# Reading an Interface: A Small Helical Binder on an Imm10 Immunity Protein

One glutamate on a strand of this target draws a histidine and an arginine from the binder, and it makes a good landmark for the site. The target is an Imm10 family immunity protein from Chitinilyticum, possibly a single domain of it; immunity proteins generally protect bacteria from toxins. The structures and the outcomes below are all computed, not measured, so experiments could tell a different story.

Target sequence: MPDAFHPIRVDQFHASHDSDEDILTVAFAEGNDPDPENYLILESGEPDELGRCYFEIGDRANSGYDGFAGWSLAGRQIVLHFTAACAQRFTCPGLVLALPDDVEIATVTAALQQALGITAPPLGQHTWPPILP

Starting binder sequence: NEEEGETEAEKKKRRRIRRLQKQIGHLFRKFEFNKFIMAKQGDPEKERAAIAKFIPEYPELQRQLFEAKLQ

In silico complex, binder last:
């Protein structure tokens, strides 16, 4: 079975910081349902024995820590690559976040850089160009 | 403020407490995101359905945490 990236149209985007626990939450959801079925939640905080960045994709069962190896921007799409372990677990290479025109790319990419603690791949090692100033 | 030389039982208890605390936090922040989406809506039935889905899990996790701390 060919693997395909799992798409999420970003109809909802939210980022916030909980100063009491020093946790950054970055969340994406498709549609306007208050209980979305197609979503990504990232929670980044101080690393511990469980990990640094919690992720949850569509269901609390589809969750873990530190599941992404990198990401890149191609036009208005953000491609998130799973680690090898998560790609095997989910039988999926990663996620694609499709940003509608009313979503500011710079705001989303800044939030992802903060939450994931990783940057776009170096120039020339990815099929999409890196994020440039 | 944990002392050096924790027994294996004490380590297991501490790890269970931390995992429960993490689970409660993740559920709370997921609920906050759902409320953010609700704030953009005007559909009270969808809001109630979303709230009802998360309410039972939250008290059960809090109960488990309370019991774990008592042991």
């Amino acid at each position: 079975m060919p693997d395909a990236f799992h798409p999420i149209r970003v109809d909802q985007f939210h980022a916030s910081h909980d100063s009491d626990e020093d946790i950054l939450t970055v969340a994406f959801a498709e549609g306007n349902d208050p209980d979305p079925e197609n979503y990504l939640i990232l929670e980044s905080g101080e690393p511990d024995e469980l990990g640094r960045c919690y992720f949850e994709i569509g269901d609390r069962a589809n969750s873990g820590y530190d599941g992404f190896a990198g990401w890149s921007l191609a036009g208005r799409q953000i491609v998130l690559h799973f680690t090898a372990a998560c790609a095997q677990r989910f039988t999926c290479p990663g996620l694609v976040l499709a940003l509608p025109d009313d979503v500011e790319i710079a705001t989303v990419t800044a939030a992802l850089q903060q939450a994931l603690g990783i940057t776009a791949p170096p120039l020339g090692q990815h099929t999409w160009p890196p994020i440039l100033p | 403020n944990e002392e050096e030389g924790e027994t294996e039982a004490e380590k297991k208890k501490r790890r269970r407490i931390r995992r429960l605390q993490k689970q409660i936090g993740h559920l709370f922040r997921k609920f906050e995101f759902n409320k953010f989406i609700m704030a953009k809506q005007g559909d009270p039935e969808k809001e109630r359905a979303a709230i009802a889905k998360f309410i039972p899990e939250y008290p059960e996790l809090q109960r488990q945490l309370f019991e774990a701390k008592l042991q």

The glutamate is the target's E43. Around it lie the target's strand residues I23, I41, Y54 and Y65. To one side is a loop with D48, E49 and L50; to another, a loop with N32, D33, P34 and D35. The binder, a 71-residue minibinder, covers this surface mostly with its first helix, while its second helix reaches the P34 loop and R60. Each mutant below is compared with the running best, which at first is the starting design. Try to answer each question before reading on.

## 1. R29S

In the binder's first helix, R29 forms salt bridges with the target's E21 and E43 and lies against I23. Serine is short and uncharged. Does R29S weaken or strengthen predicted binding to the target?

Result: Neither; it's predicted to hold steady, and the running best stays as it was. S29 keeps a hydrogen bond to E43. Nearby, the binder's K30 gives up Y39 and E56 and forms a salt bridge with D35 instead. The retained polar link to E43 may offset part of what the arginine provided, though the contacts don't fully explain so even a result.

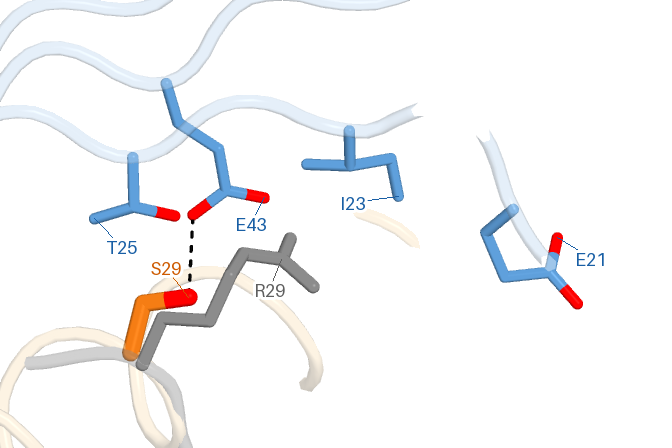
Close-up of R29S, with the old side chain in gray, the new one in orange and the target's E21, I23, T25 and E43 in blue. These views use one predicted model apiece and draw its polar contacts as dashes; the text counts only contacts that most of the models share.

## 2. R18L

R18, also in the first helix, only grazes the target's D48 and E49. Leucine trades its long charged side chain for a compact greasy one. How would R18L change the predicted interaction with the target?

Result: It would strengthen it, according to the model, and this mutant becomes the running best. L18 now lies against E49 and L50. A likely reason is that a nonpolar side chain suits the nonpolar L50 better than a charged one with little to hold.

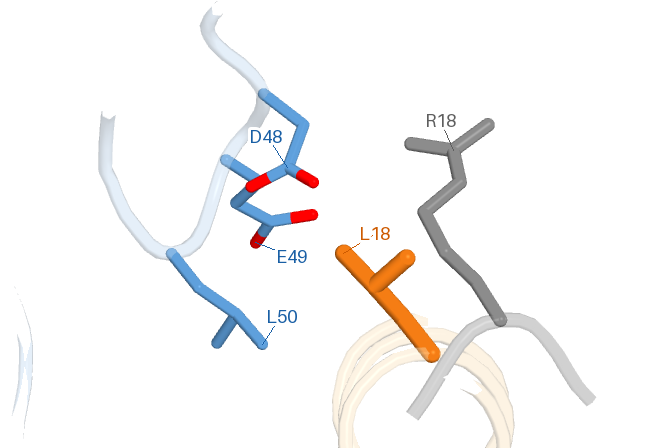
Close-up of R18L beside the target's D48, E49 and L50.

## 3. R14Y

One turn before L18, the binder's R14 forms a salt bridge with the target's E49. Tyrosine removes the positive charge and brings an aromatic ring. Claim: the R14Y variant and the running best are predicted to bind the target about equally. True or false?

Result: True, about equally, so the running best is unchanged. Y14 rests against E49 without the salt bridge. Perhaps contact with the ring makes up for the lost charge pairing.

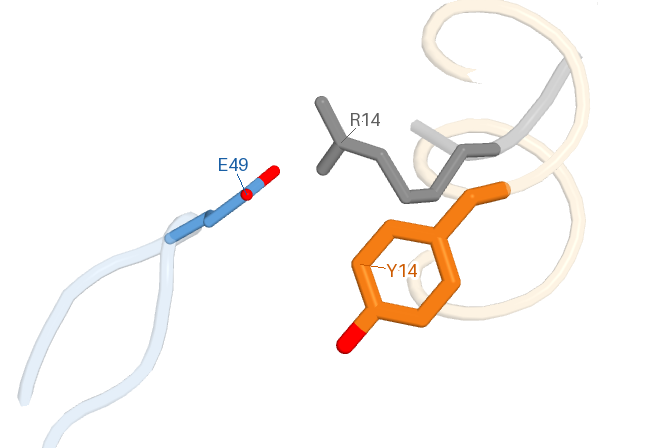
Close-up of R14Y beside the target's E49.

## 4. L18W + F33I

This mutant carries a pair of substitutions in the first helix. L18 touches E49 and L50, while F33 fits among the target's Q12, H14, A27, A29 and I41. Tryptophan enlarges the first side chain; isoleucine replaces an aromatic ring at the second. I wonder if you could help me understand the effect of L18W + F33I on how well the binder is predicted to recognise the target.

Result: Recognition suffers badly in the prediction, and the running best stays. W18 gains D48 while keeping E49 and L50, but I33 reaches only H14, T25 and A27. Elsewhere in the binder, I37 loses P34 and P36, and K40 loses its hydrogen bond to Q12. The smaller, non-aromatic side chain at 33 may fill the site less well, but with both substitutions made together, the blame can't be assigned to either.

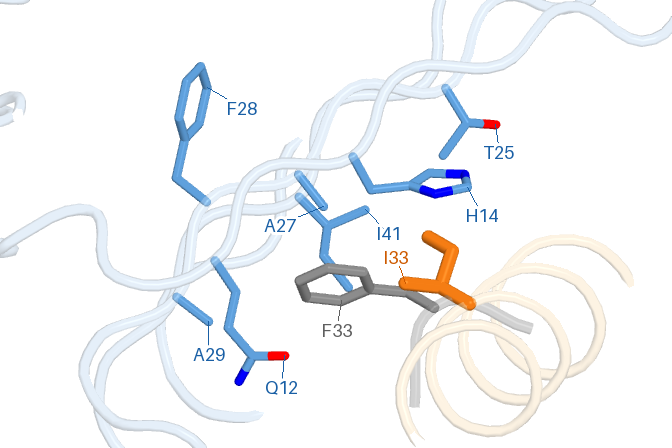
Close-up of F33I beside the target's Q12, H14, T25, A27, F28, A29 and I41.

## 5. Q23I + H26S

The binder's H26 hydrogen-bonds to the target's E43 and Y65 and lies against Y54. Its neighbour Q23 has only a glancing contact with R60. Here Q23 becomes isoleucine and H26 becomes serine. Relative to the running best, is the Q23I + H26S variant predicted to be a tighter or a looser binder of the target?

Result: Looser, by a large predicted margin; the running best is kept. The model can't settle where either new side chain sits against the target. Serine is much smaller than histidine and has no ring, which may leave the E43, Y54 and Y65 site poorly filled, but the pair doesn't show which substitution matters.

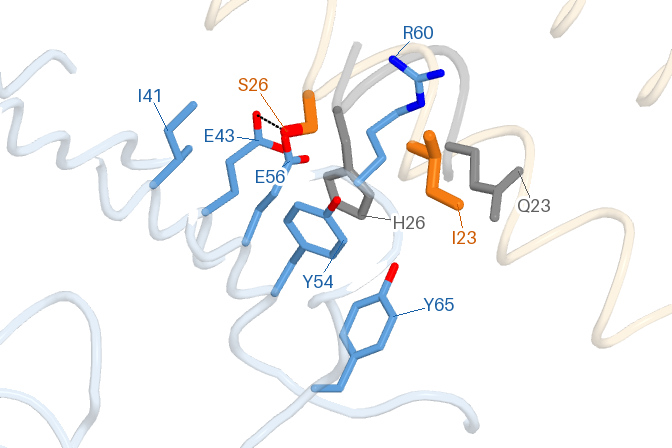
Close-up of H26S and Q23I beside the target's I41, E43, Y54, E56, R60 and Y65.

## 6. H26I

Now H26 changes alone. The histidine still bonds to E43 and Y65 and touches Y54; isoleucine has bulk but a side chain that can't hydrogen-bond. In the computational model, does H26I tighten or loosen the complex with the target?

Result: It loosens the complex, so the running best stands. I26 lies against I41, E43 and Y54. Around it, the binder's K22 swaps D48 and L50 for E43 and Y54, Q23 meets R60, and R29 drops I23. The new nonpolar contact probably doesn't replace the lost hydrogen bonds.

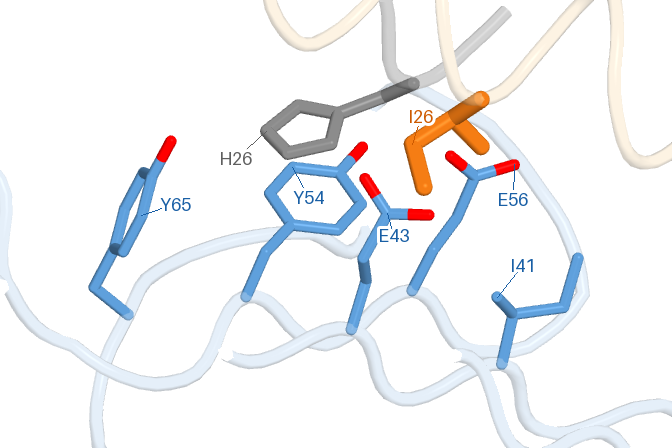
Close-up of H26I beside the target's I41, E43, Y54, E56 and Y65.

## 7. K22V

One turn before H26, the binder's K22 forms a salt bridge with the target's D48 and rests along L50 and Y65. Valine is shorter and uncharged. Does K22V weaken or strengthen predicted binding to the target?

Result: It's predicted to weaken it, and the mutant isn't carried forward. V22 still meets L50 but loses both D48 and Y65. Valine offers neither the charge for D48 nor the length of lysine, which probably accounts for the drop.

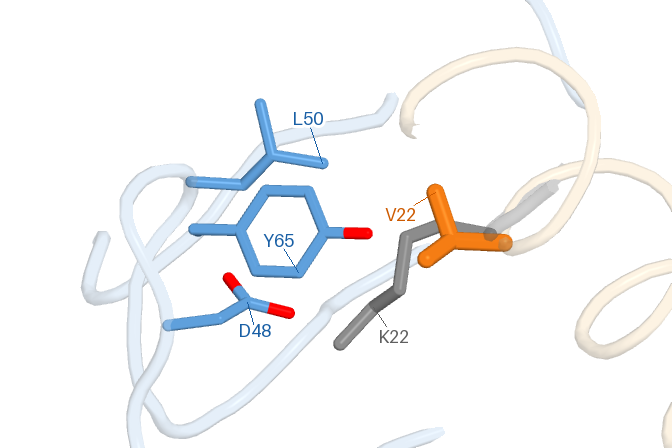
Close-up of K22V beside the target's D48, L50 and Y65.

## 8. K46M + K53R

Both substitutions fall in the second helix. K46 lies against the target's P34, and K53 forms a salt bridge with D35. Methionine removes a charge at 46; arginine keeps one at 53. How would K46M + K53R change the predicted interaction with the target?

Result: It likely wouldn't change it, so the running best remains. M46 has no lasting contact with the target, whereas R53 keeps the salt bridge with D35. In the first helix, L27 picks up a contact with R60. The conserved charge at 53 fits a steady outcome, though the pair can't show what each substitution does alone.

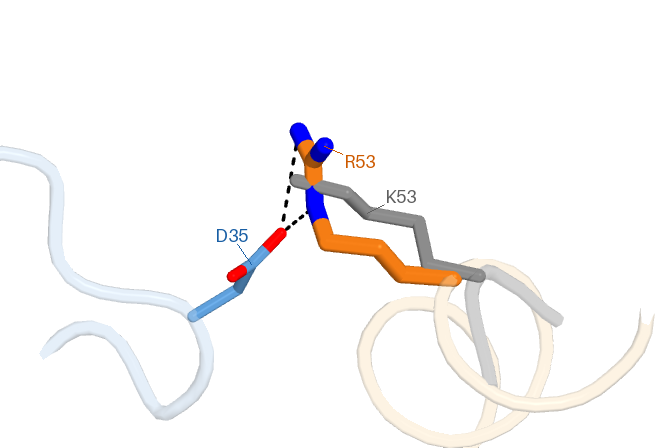
Close-up of K53R beside the target's D35.

## 9. H26F

H26 appears again, bonded to E43 and Y65 and lying against Y54. Phenylalanine keeps an aromatic ring but loses the ring nitrogens. Claim: the H26F variant and the running best are predicted to bind the target about equally. True or false?

Result: False; the variant is predicted to bind far worse, and the running best stays. The model finds no reliable placement for F26 at the interface. An aromatic ring alone seems not to be enough here, perhaps because phenylalanine can't hydrogen-bond through its side chain.

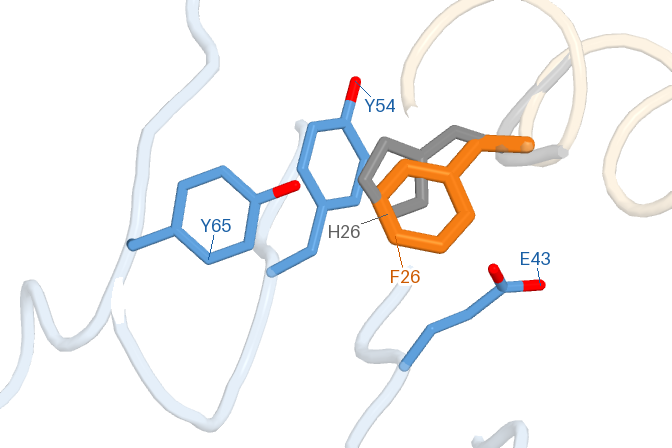
Close-up of H26F beside the target's E43, Y54 and Y65.

## 10. H26A

The same histidine, with the same partners, is now cut back to alanine, which has neither ring nor polar group. I wonder if you could help me understand the effect of H26A on how well the binder is predicted to recognise the target.

Result: Recognition suffers greatly in the prediction, and the running best is retained. A26 touches only Y54. Losing both the bulk and the hydrogen bonds to E43 and Y65 is the likely cause.

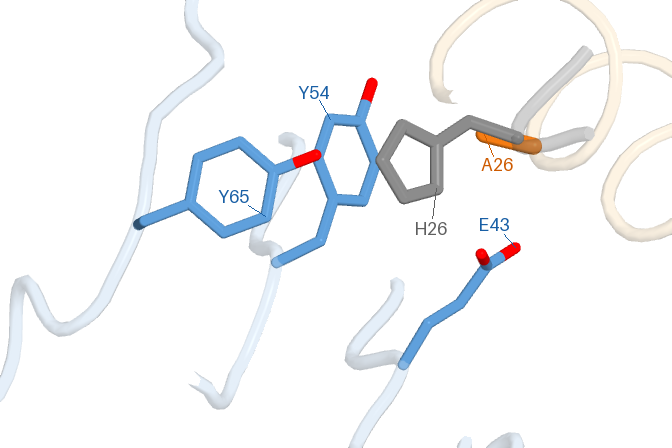
Close-up of H26A beside the target's E43, Y54 and Y65.

## 11. K30I

The binder's K30 hydrogen-bonds to the target's Y39, forms a salt bridge with E56 and lies along I41. Isoleucine could suit I41 but has no charge. Relative to the running best, is the K30I variant predicted to be a tighter or a looser binder of the target?

Result: Looser, and by a wide predicted margin; the running best doesn't change. No dependable position emerges for I30. The loss of a positive charge near E56 is a plausible reason.

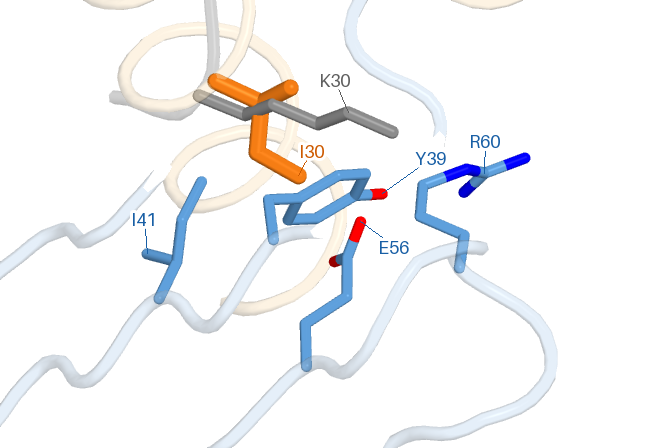
Close-up of K30I beside the target's Y39, I41, E56 and R60.

## 12. M38K + A50K

M38, near the end of the first helix, lies against the target's P34. A50, in the second helix, touches D35. Both become lysine. In the computational model, does M38K + A50K tighten or loosen the complex with the target?

Result: It loosens the complex, and the running best is kept. K38 reaches Q12, N32, D33 and P34, K50 touches P34 and D35, and the binder's K46 gains a salt bridge with D33 while E47 meets P34. Against those gains, F33 loses A29 and I37 loses P34 and P36. The lost nonpolar contacts may outweigh the new ones, but the pair leaves each substitution's share unknown.

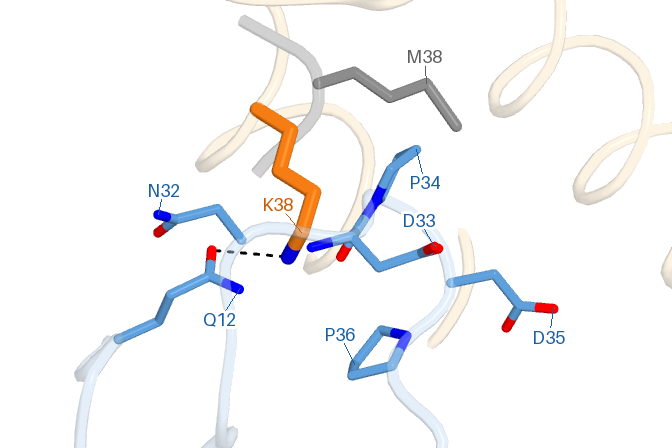
Close-up of M38K beside the target's Q12, N32, D33, P34, D35 and P36.

## 13. N34Q

N34, in the first helix, also lies against the target's P34. Glutamine has the same amide group on a longer side chain. Does N34Q weaken or strengthen predicted binding to the target?

Result: It's predicted to strengthen it, and this mutant becomes the running best, now carrying R18L + N34Q. Q34 stays against P34 and adds a hydrogen bond from its side chain to that residue's backbone. The extra length probably makes this bond possible.

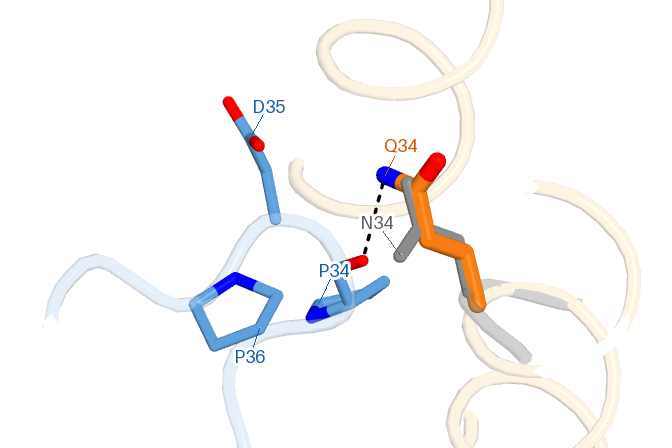
Close-up of N34Q beside the target's P34, D35 and P36.

## 14. K22W

K22 returns, with its salt bridge to D48 and its contacts with L50 and Y65. Tryptophan is large and aromatic, with an NH group but no charge. How would K22W change the predicted interaction with the target?

Result: It likely wouldn't change it, so the running best stays. W22 lies against I23 and L50 and hydrogen-bonds to D48, while the binder's R15 comes to rest on E49. Unlike valine at this position, tryptophan keeps a polar link to D48, which may explain why it holds level.

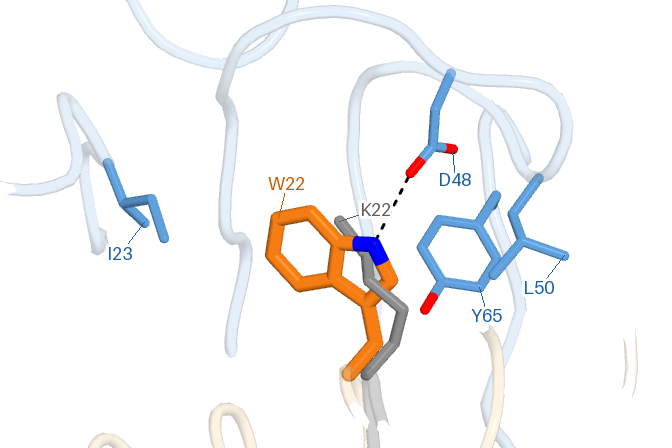
Close-up of K22W beside the target's I23, D48, L50 and Y65.

## 15. R15M + E47D

R15, early in the first helix, forms a salt bridge with the target's E49. E47, in the second helix, has only a faint contact with P34. Methionine replaces the arginine, and aspartate shortens the glutamate. Claim: the R15M + E47D variant and the running best are predicted to bind the target about equally. True or false?

Result: False; the variant is predicted to bind better, and it becomes the running best. M15 lies against E49 without a salt bridge, D47 remains at the margin of P34, and I37 loses P36. These contacts don't clearly explain the gain, nor can it be credited to one substitution.

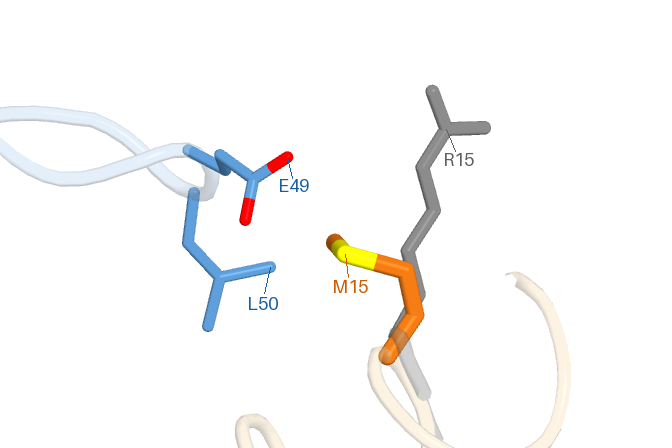
Close-up of R15M beside the target's E49 and L50.

## 16. M38K

M38, still against P34, becomes lysine again, this time with A50 left alone. I wonder if you could help me understand the effect of M38K on how well the binder is predicted to recognise the target.

Result: Recognition suffers severely in the prediction, and the running best stands. K38 still touches P34, Q34 gains a hydrogen bond to D35, and I37 regains P36. The listed contacts therefore don't account for the loss; a charged side chain may simply suit this spot less well than a nonpolar one.

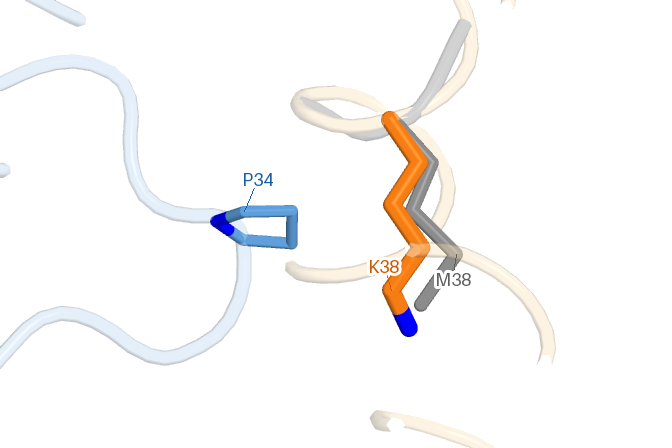
Close-up of M38K beside the target's P34.

## 17. K11Y

K11, near the start of the first helix, has no lasting contact with the target. Tyrosine brings a ring in place of the charge. Relative to the running best, is the K11Y variant predicted to be a tighter or a looser binder of the target?

Result: Neither; its predicted affinity matches the reference, and the running best is unchanged. Y11 makes only a marginal contact with E49, so a small effect is unsurprising.

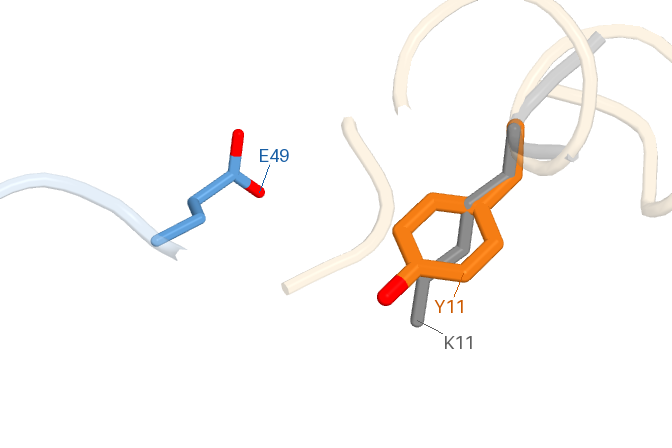
Close-up of K11Y beside the target's E49.

## The best design and what the target wants

The overall best is the mutant from question 15, carrying R18L, N34Q, R15M and E47D. It is predicted to bind far better than the starting design.

Final binder sequence: NEEEGETEAEKKKRMRILRLQKQIGHLFRKFEFQKFIMAKQGDPEKDRAAIAKFIPEYPELQRQLFEAKLQ

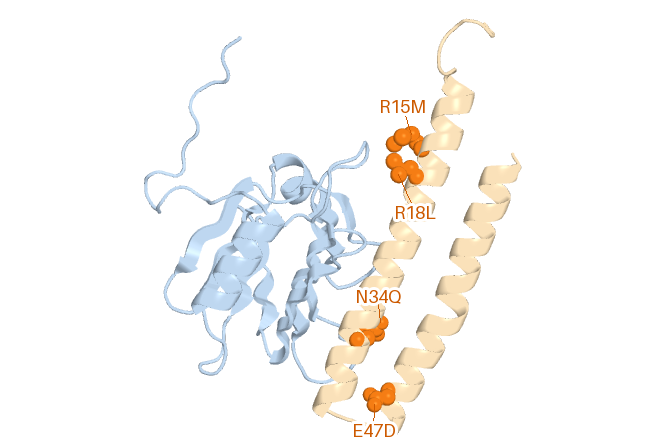
The whole final complex, with the target in pale blue, the binder in pale orange and the side chains that differ from the start as orange spheres.

The predictions favor keeping histidine at binder position 26, where it hydrogen-bonds to E43 and Y65 and lies against Y54. Isoleucine, phenylalanine and alanine each do worse there alone, so neither bulk nor a ring is enough. Position 30 favors lysine, near Y39 and E56. Position 22 favors a side chain that can both bond to D48 and cover L50: lysine and tryptophan are level, while valine falls behind. Position 29 is more forgiving, since serine holds steady with a hydrogen bond to E43.

Near L50, a leucine at position 18 is favored over arginine. At E49, losing one arginine appears tolerable: tyrosine at 14 is neutral, and methionine at 15 came with a gain shared with E47D. Each was tried with the other arginine still present, so removing both remains untested.

Around P34, the predictions favor glutamine at 34 and a nonpolar side chain at 38, where lysine does poorly with or without A50K. Phenylalanine at 33 looks worth keeping among H14, A27 and I41, though its only test came paired with L18W. On the second helix, a positive charge at 53 suits D35, and arginine seems an acceptable stand-in for lysine, again judged only as part of a pair.

What to avoid, then, is trading away the polar partners of E43, D48 and E56 for purely greasy side chains, or placing a charge at 38. A new contact alone is no guarantee of a better predicted design.